User: I have a nanobody designed against a peptidase inhibitor family I36 protein from Streptomycetaceae, possibly a single domain of it.

Target: MAAAFLAGSSGSASADSSDCKSGWVCLWDYPGYDGAAWSAASGPGYYTVGSKVQGKVSSIWNNSSRTVYLWSECDNYIVLGPGASVYDLSDYNCGGTVYNTWNNRTDSLDIV

Starting nanobody: QVQLVESGGGSVQPGESLRLSCQASGRIISFHFMAWYRQAPGKQRELVARILPGDIKKYGDSAWGRFTISRDNTRNTVYLQMTSLNVEDTAVYYCNGGQPVDGGPLQFRMYWGRGTQVTVSS

The predicted pose of the binder on its target:
Amino acid sequence: MAAAFLAGSSGSASADSSDCKSGWVCLWDYPGYDGAAWSAASGPGYYTVGSKVQGKVSSIWNNSSRTVYLWSECDNYIVLGPGASVYDLSDYNCGGTVYNTWNNRTDSLDIV
Amino acid sequence: QVQLVESGGGSVQPGESLRLSCQASGRIISFHFMAWYRQAPGKQRELVARILPGDIKKYGDSAWGRFTISRDNTRNTVYLQMTSLNVEDTAVYYCNGGQPVDGGPLQFRMYWGRGTQVTVSS
């Protein structure tokens, strides 16, 4: 079950950690945990990224005690352990050329 | 260096069952996950089933209740047991897996098999 998170989070993860509640995995359309947000709050499962940030995900915070697997069309995948985050997905190579990044490409995720 | 090879595809009638296998080969392999995807003509590739560490199993919507993923660690093989097949299950089924081999910060390589055709027709 996918959960929607209302846009109310902006700024850095440290300043806005209360906006991504404990147990949630939160995704934003700007780097630095900023902009429109979507979250998966219902625990383990497979989730397609919600429409608020679909095709736009630029940062992610795993504020849960679970491991998160991120999926995309890239030739690789990203694993976020409990508490891990990605400040800017444009820093992560998608495969092929160095200019091809994970920015705006996260399609779905598994929380385990 | 790692190869995933699918087998067990074929033609069946609606209501029948098939068991797909995917064997990993190459240097000693420890996978974060193994998965089955499928792609029907004119459609996007979709997740069918994934098995994650601790034998945690996740299923795509089209497979729920009918398909079962399992693995045999002694054979480096993952299976997809498909039951109650219908014509909408006709697709190429792809094996997919990810290794804990560093592909960048927090990033890991994934591998795809060539696929095996499943055809369900009356």

How does the nanobody sit on the target?

Reply: Every structure and binding effect discussed here is computed, not measured. Numbering runs sequentially along each chain, with no antibody scheme.

The nanobody's CDR3 lies along a target strand, where Leu106 and Phe108 form backbone hydrogen bonds with target Val79 and Tyr77. From CDR1, His32 and Phe33 cover target Tyr69, Trp71 and Tyr77 between them. In CDR2, Arg50 forms a salt bridge with target Asp110, and Leu52 and Lys58 make contacts nearby. This is the first working design, the one against which a mutant is judged.

User: What does His32Leu + Arg50Trp do to the nanobody?

Reply: Predicted affinity decreases sharply, and the mutant has no reliable pose. His32 hydrogen-bonds to target Tyr77, which a leucine side chain cannot do, and tryptophan lacks the charge that pairs Arg50 with target Asp110. Either change could be responsible.

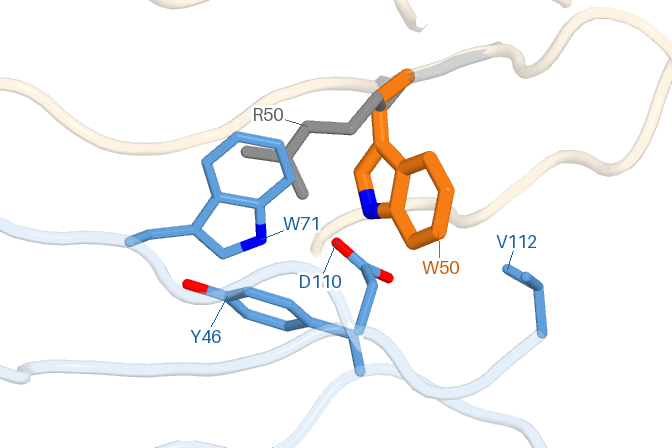
Arg50Trp overlaid on the earlier pose near target Trp71 and Asp110, with the old side chain gray, the new one orange and target residues blue. Only one of the repeated predictions is pictured each time, with dashes for its possible hydrogen bonds; the text counts only contacts that most of the models share.

User: And His32Ser?

Reply: It is expected to reduce affinity, with the binding mode left uncertain. Serine is polar, but probably too short to replace a ring that rests against target Tyr69 and Tyr77 while hydrogen-bonding to the latter.

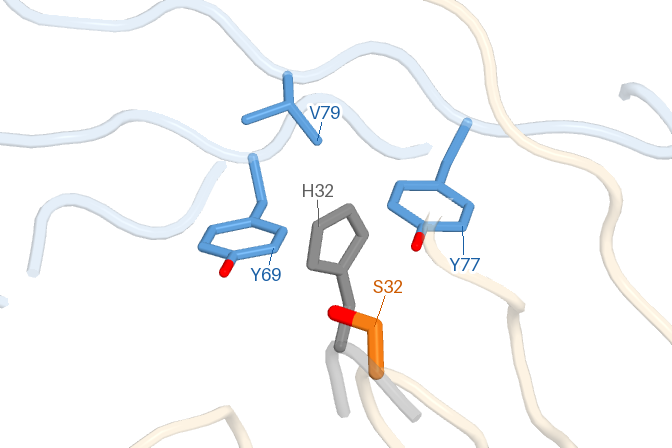
His32Ser beside target Tyr69, Tyr77 and Val79.

User: What about Pro100Phe + Gln107Thr in CDR3?

Reply: The pair is computed to be strongly unfavorable, and its placement is unresolved. Gln107 hydrogen-bonds to target Asn76 and the Asn93 backbone, and lies against Ile78 and Tyr92; threonine may not reach as far. Pro100 only grazes target Tyr77, but its rigidity could shape the loop. The two effects cannot be separated.

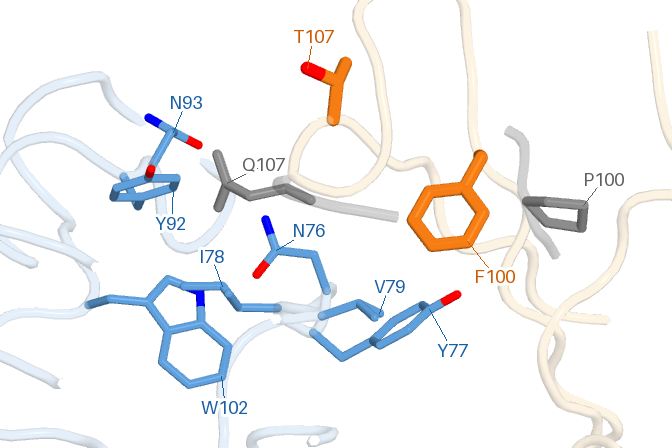
Gln107Thr + Pro100Phe with target Asn76, Tyr77, Ile78, Tyr92 and Asn93.

User: How does Lys58Gly + Phe108Leu fare?

Reply: Predicted affinity falls steeply, with no dependable pose. Lys58 touches target Gly45 and hydrogen-bonds to the Ile111 backbone, while Phe108 covers target Tyr77 and Val79. The mutant gives up both the lysine side chain and the flat ring, so neither can be singled out.

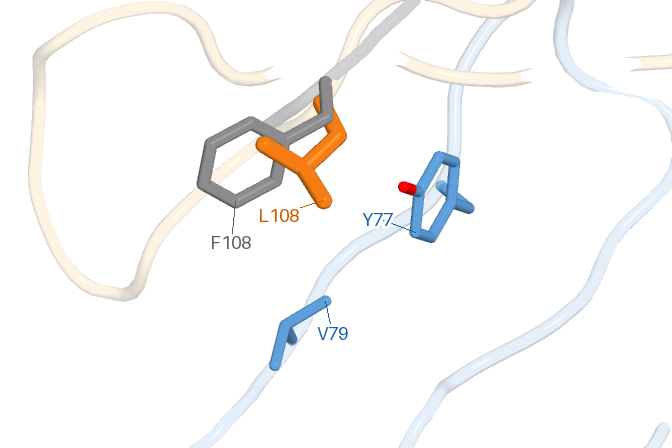
Phe108Leu next to target Tyr77 and Val79.

User: What happens with Arg50Asp?

Reply: It is expected to reduce affinity greatly, and no clear pose emerges. Arg50 leans on target Trp71 and pairs with Asp110. Aspartate would bring a negative charge toward that acid, probably turning attraction into repulsion.

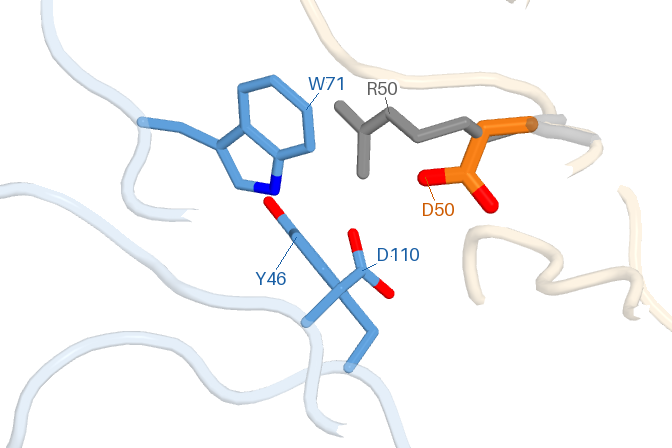
Arg50Asp superimposed on the earlier pose, with target Tyr46, Trp71 and Asp110.

User: And Arg50Met?

Reply: This is computed to be highly unfavorable too, again without a trustworthy pose. Methionine is long and neutral but offers target Asp110 no hydrogen bond donor, which suggests that avoiding repulsion is not enough.

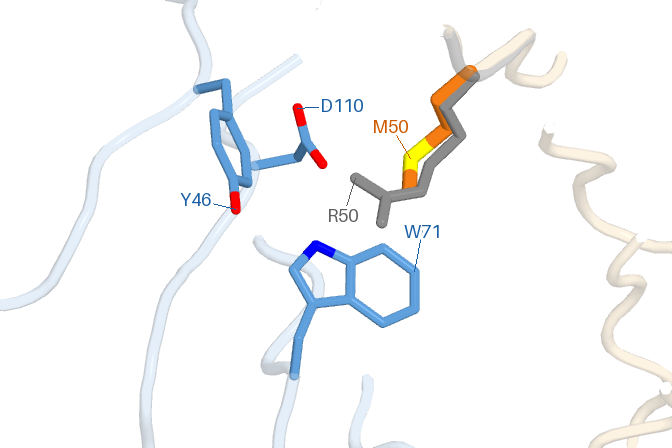
Arg50Met overlaid on the earlier pose, near target Trp71 and Asp110.

User: What about Arg50Phe + Arg109His?

Reply: Predicted affinity drops heavily, and the pose is uncertain. Phenylalanine also leaves target Asp110 without a polar partner. Arg109 only brushes target Asp75, Asn76 and Tyr77, but its replacement may contribute.

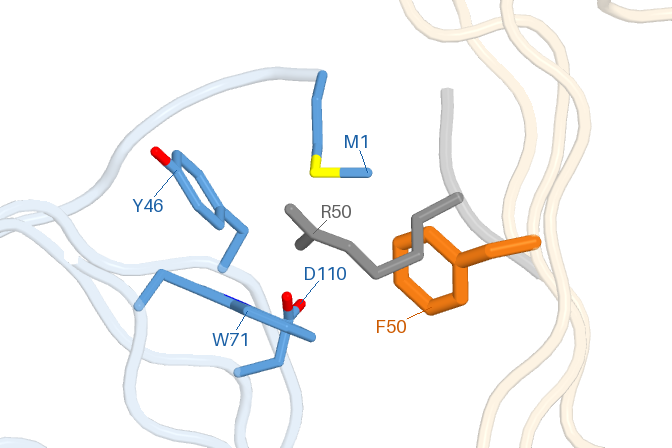
Arg50Phe among target Tyr46, Trp71 and Asp110.

User: What does Gly98Asp do in CDR3?

Reply: A large decrease in affinity is predicted, with no settled placement. Gly98 has only slight contact with target Tyr77, so lost contacts explain little. A charged side chain might crowd this spot or distort the loop.

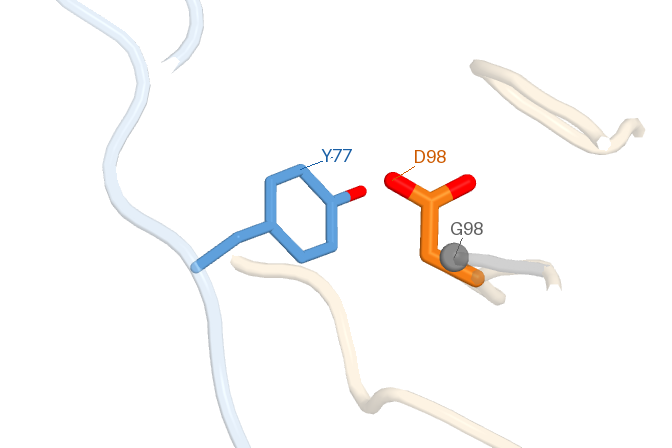
Gly98Asp superimposed on the earlier pose beside target Tyr77.

User: How about Arg50Tyr?

Reply: Predicted affinity is essentially unchanged. Tyr50 gives up the salt bridge and the Trp71 contact, but touches target Asp110 and hydrogen-bonds to it. A well-placed donor can apparently stand in for the charge.

Other contacts shift too. Nanobody Arg109 gains a salt bridge to target Asp75, Ile56 meets target Val112, and Lys58 replaces Leu47 against target Tyr46. His32 loses its hold on target Tyr77. With no net gain, the starting sequence remains the working design.

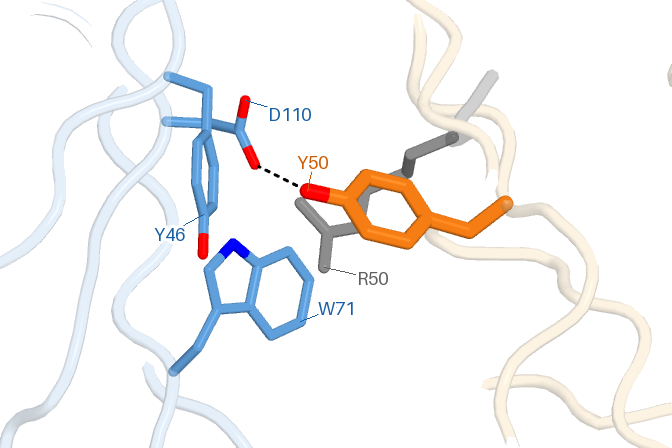
Arg50Tyr with target Tyr46, Trp71 and Asp110.

User: And Leu106Lys?

Reply: It is expected to reduce affinity severely, leaving the pose in doubt. Leu106 rests against target Tyr92 while its backbone pairs with Val79. A charged, flexible lysine probably suits this largely nonpolar spot poorly.

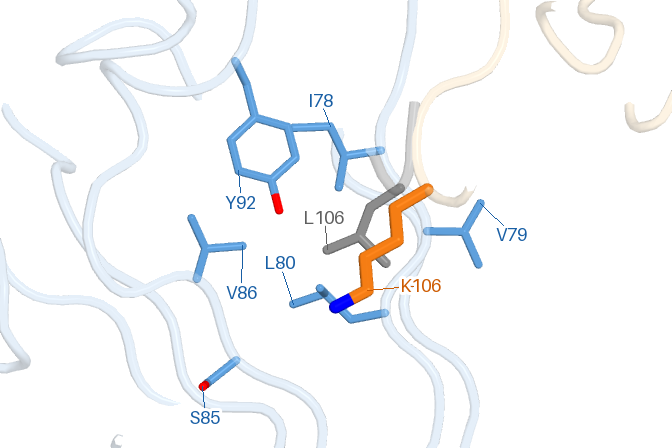
Leu106Lys near target Ile78, Val79, Leu80 and Tyr92.

User: What about Leu52Phe + Lys58Gln in CDR2?

Reply: Predicted affinity increases greatly, and this mutant becomes the working design. Phe52 keeps leucine's contacts with target Tyr69 and Asp110 and extends to Val112, which nanobody Ile56 now touches as well. Gln58 preserves lysine's contact with target Gly45 and its hydrogen bond to the Ile111 backbone. Fuller nonpolar coverage is a plausible cause, though removing the lysine's charge could also matter.

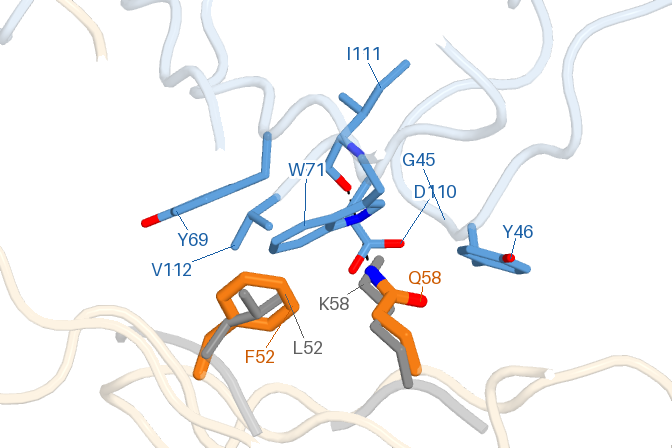
Lys58Gln + Leu52Phe with target Gly45, Tyr69, Asp110, Ile111 and Val112.

User: On that background, what does Phe108Leu + Arg109Asn do?

Reply: It is computed to be very unfavorable, with no convincing pose. Leucine may cover target Tyr77 and Val79 less well than the ring does. However, the mutant also loses Arg109, which lies close to target Asp75, so the cause is ambiguous.

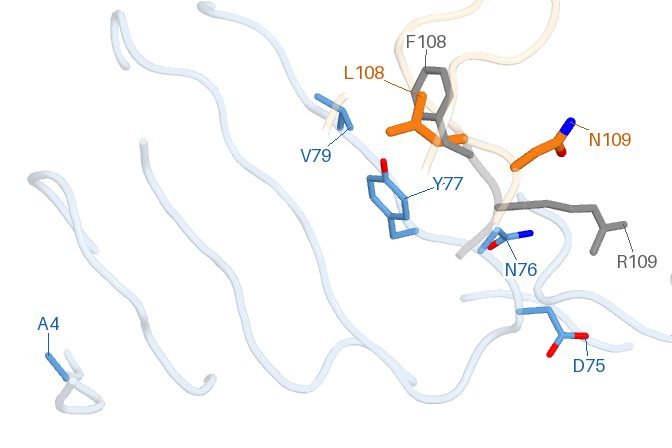
Phe108Leu + Arg109Asn beside target Asp75, Asn76, Tyr77 and Val79.

User: And Phe108Val alone?

Reply: Predicted affinity decreases markedly, and the pose is again unreliable. Valine is nonpolar and suits strands, yet apparently cannot replace a broad ring against target Tyr77 and Val79.

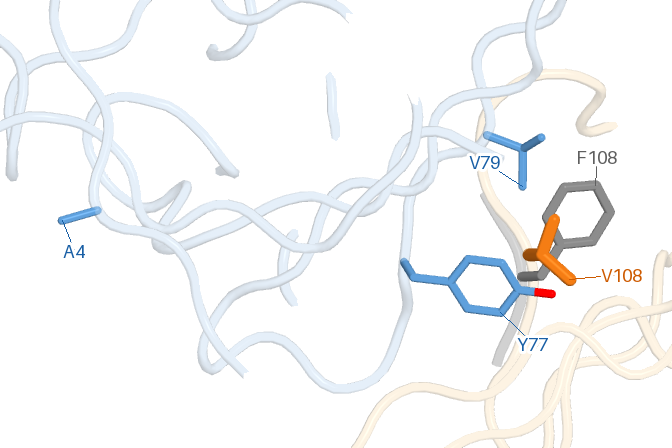
Phe108Val next to target Tyr77 and Val79.

User: What happens with Gln58Ala?

Reply: It is expected to enhance affinity, so Ala58 joins Phe52 in the working design. Alanine loses the contact with target Gly45 and the hydrogen bond to the Ile111 backbone, and sits against Tyr46 instead. That bond may barely repay the cost of immobilizing a long polar side chain, though the contacts alone do not settle this.

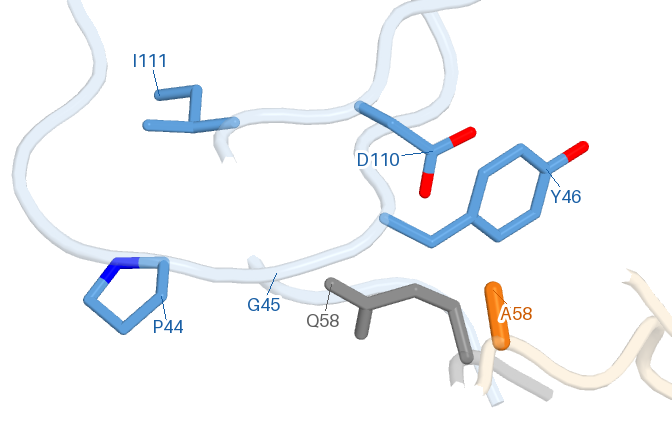
Gln58Ala with target Gly45, Tyr46 and Ile111.

User: How does Phe108Asn + Arg109Lys compare?

Reply: Predicted affinity decreases. Asn108 keeps the backbone hydrogen bond and side-chain contact with target Tyr77 but no longer reaches Val79. Lys109 still grazes target Tyr77, while arginine's faint contact with Asp75 disappears. Either loss could contribute.

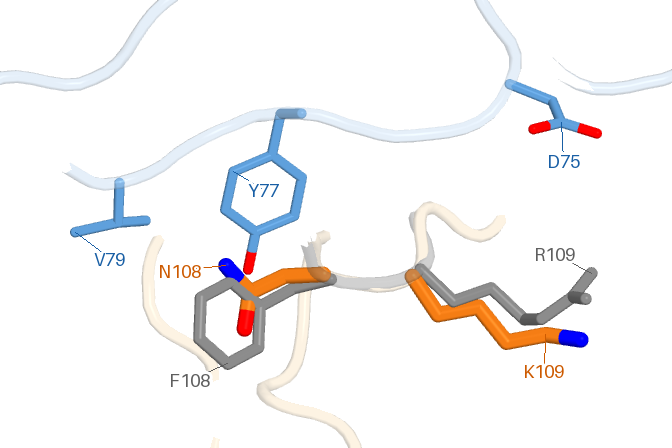
Phe108Asn + Arg109Lys near target Asp75, Tyr77 and Val79.

User: What about Leu106Ser?

Reply: The mutation is computed to be strongly unfavorable. Ser106 keeps the backbone pairing with target Val79 and even adds a hydrogen bond to that backbone, but it loses contact with Tyr92. Together with the lysine mutant, this suggests that nonpolar packing here is worth more than an extra polar bond.

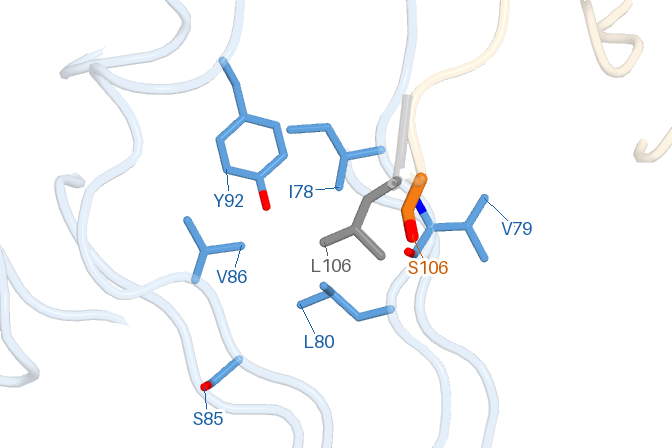
Leu106Ser with target Ile78, Val79 and Tyr92.

User: And Phe108Asn by itself?

Reply: It is expected to reduce affinity. Asn108 still touches target Tyr77, but hydrogen-bonds to its backbone through the side chain rather than the main chain, and the Val79 contact is gone. Nanobody Leu106 and Gln107 also lose their hydrogen bonds to target Val79 and Asn76, so the ring may help hold this whole stretch in place. The contacts do not explain why asparagine fares less badly than valine.

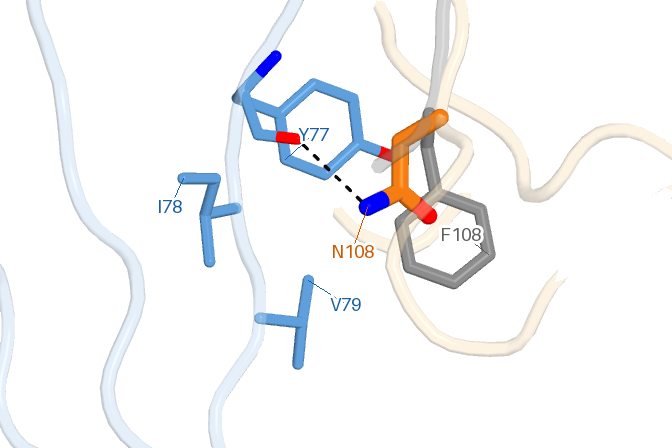
Phe108Asn beside target Tyr77, Ile78 and Val79.

User: Which design comes out best overall?

Reply: The working design with Leu52Phe + Lys58Ala. Its predicted affinity is far above the start's, and its interface is modelled with confidence. Phe52 now also touches target Trp71.

Final nanobody: QVQLVESGGGSVQPGESLRLSCQASGRIISFHFMAWYRQAPGKQRELVARIFPGDIKAYGDSAWGRFTISRDNTRNTVYLQMTSLNVEDTAVYYCNGGQPVDGGPLQFRMYWGRGTQVTVSS

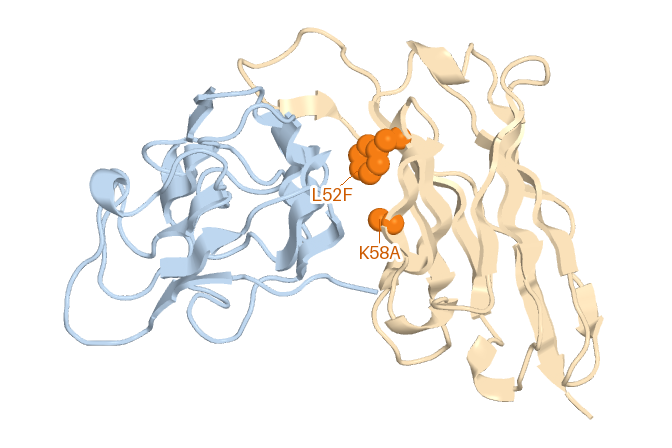
The final complex, with the target pale blue, the nanobody pale orange and the side chains that differ from the start as orange spheres.

User: So what does this target want from a binder?

Reply: The predictions favor a CDR3 that pairs with the target backbone at Tyr77 and Val79, with a nonpolar leucine at nanobody position 106 against target Tyr92 and an aromatic ring at 108. They support keeping His32 against target Tyr69 and Tyr77. Gln107 is well connected, though never varied alone.

In CDR2, they favor a hydrogen bond donor at 50 that reaches target Asp110, either arginine or tyrosine, and a small alanine at 58 against target Tyr46. Phenylalanine at 52 spans target Tyr69 to Val112, although its benefit is seen only alongside a change at 58.

They argue against an acidic or purely nonpolar residue at 50, aspartate at 98, polar or charged residues at 106, and smaller side chains in place of the rings at 32 and 108.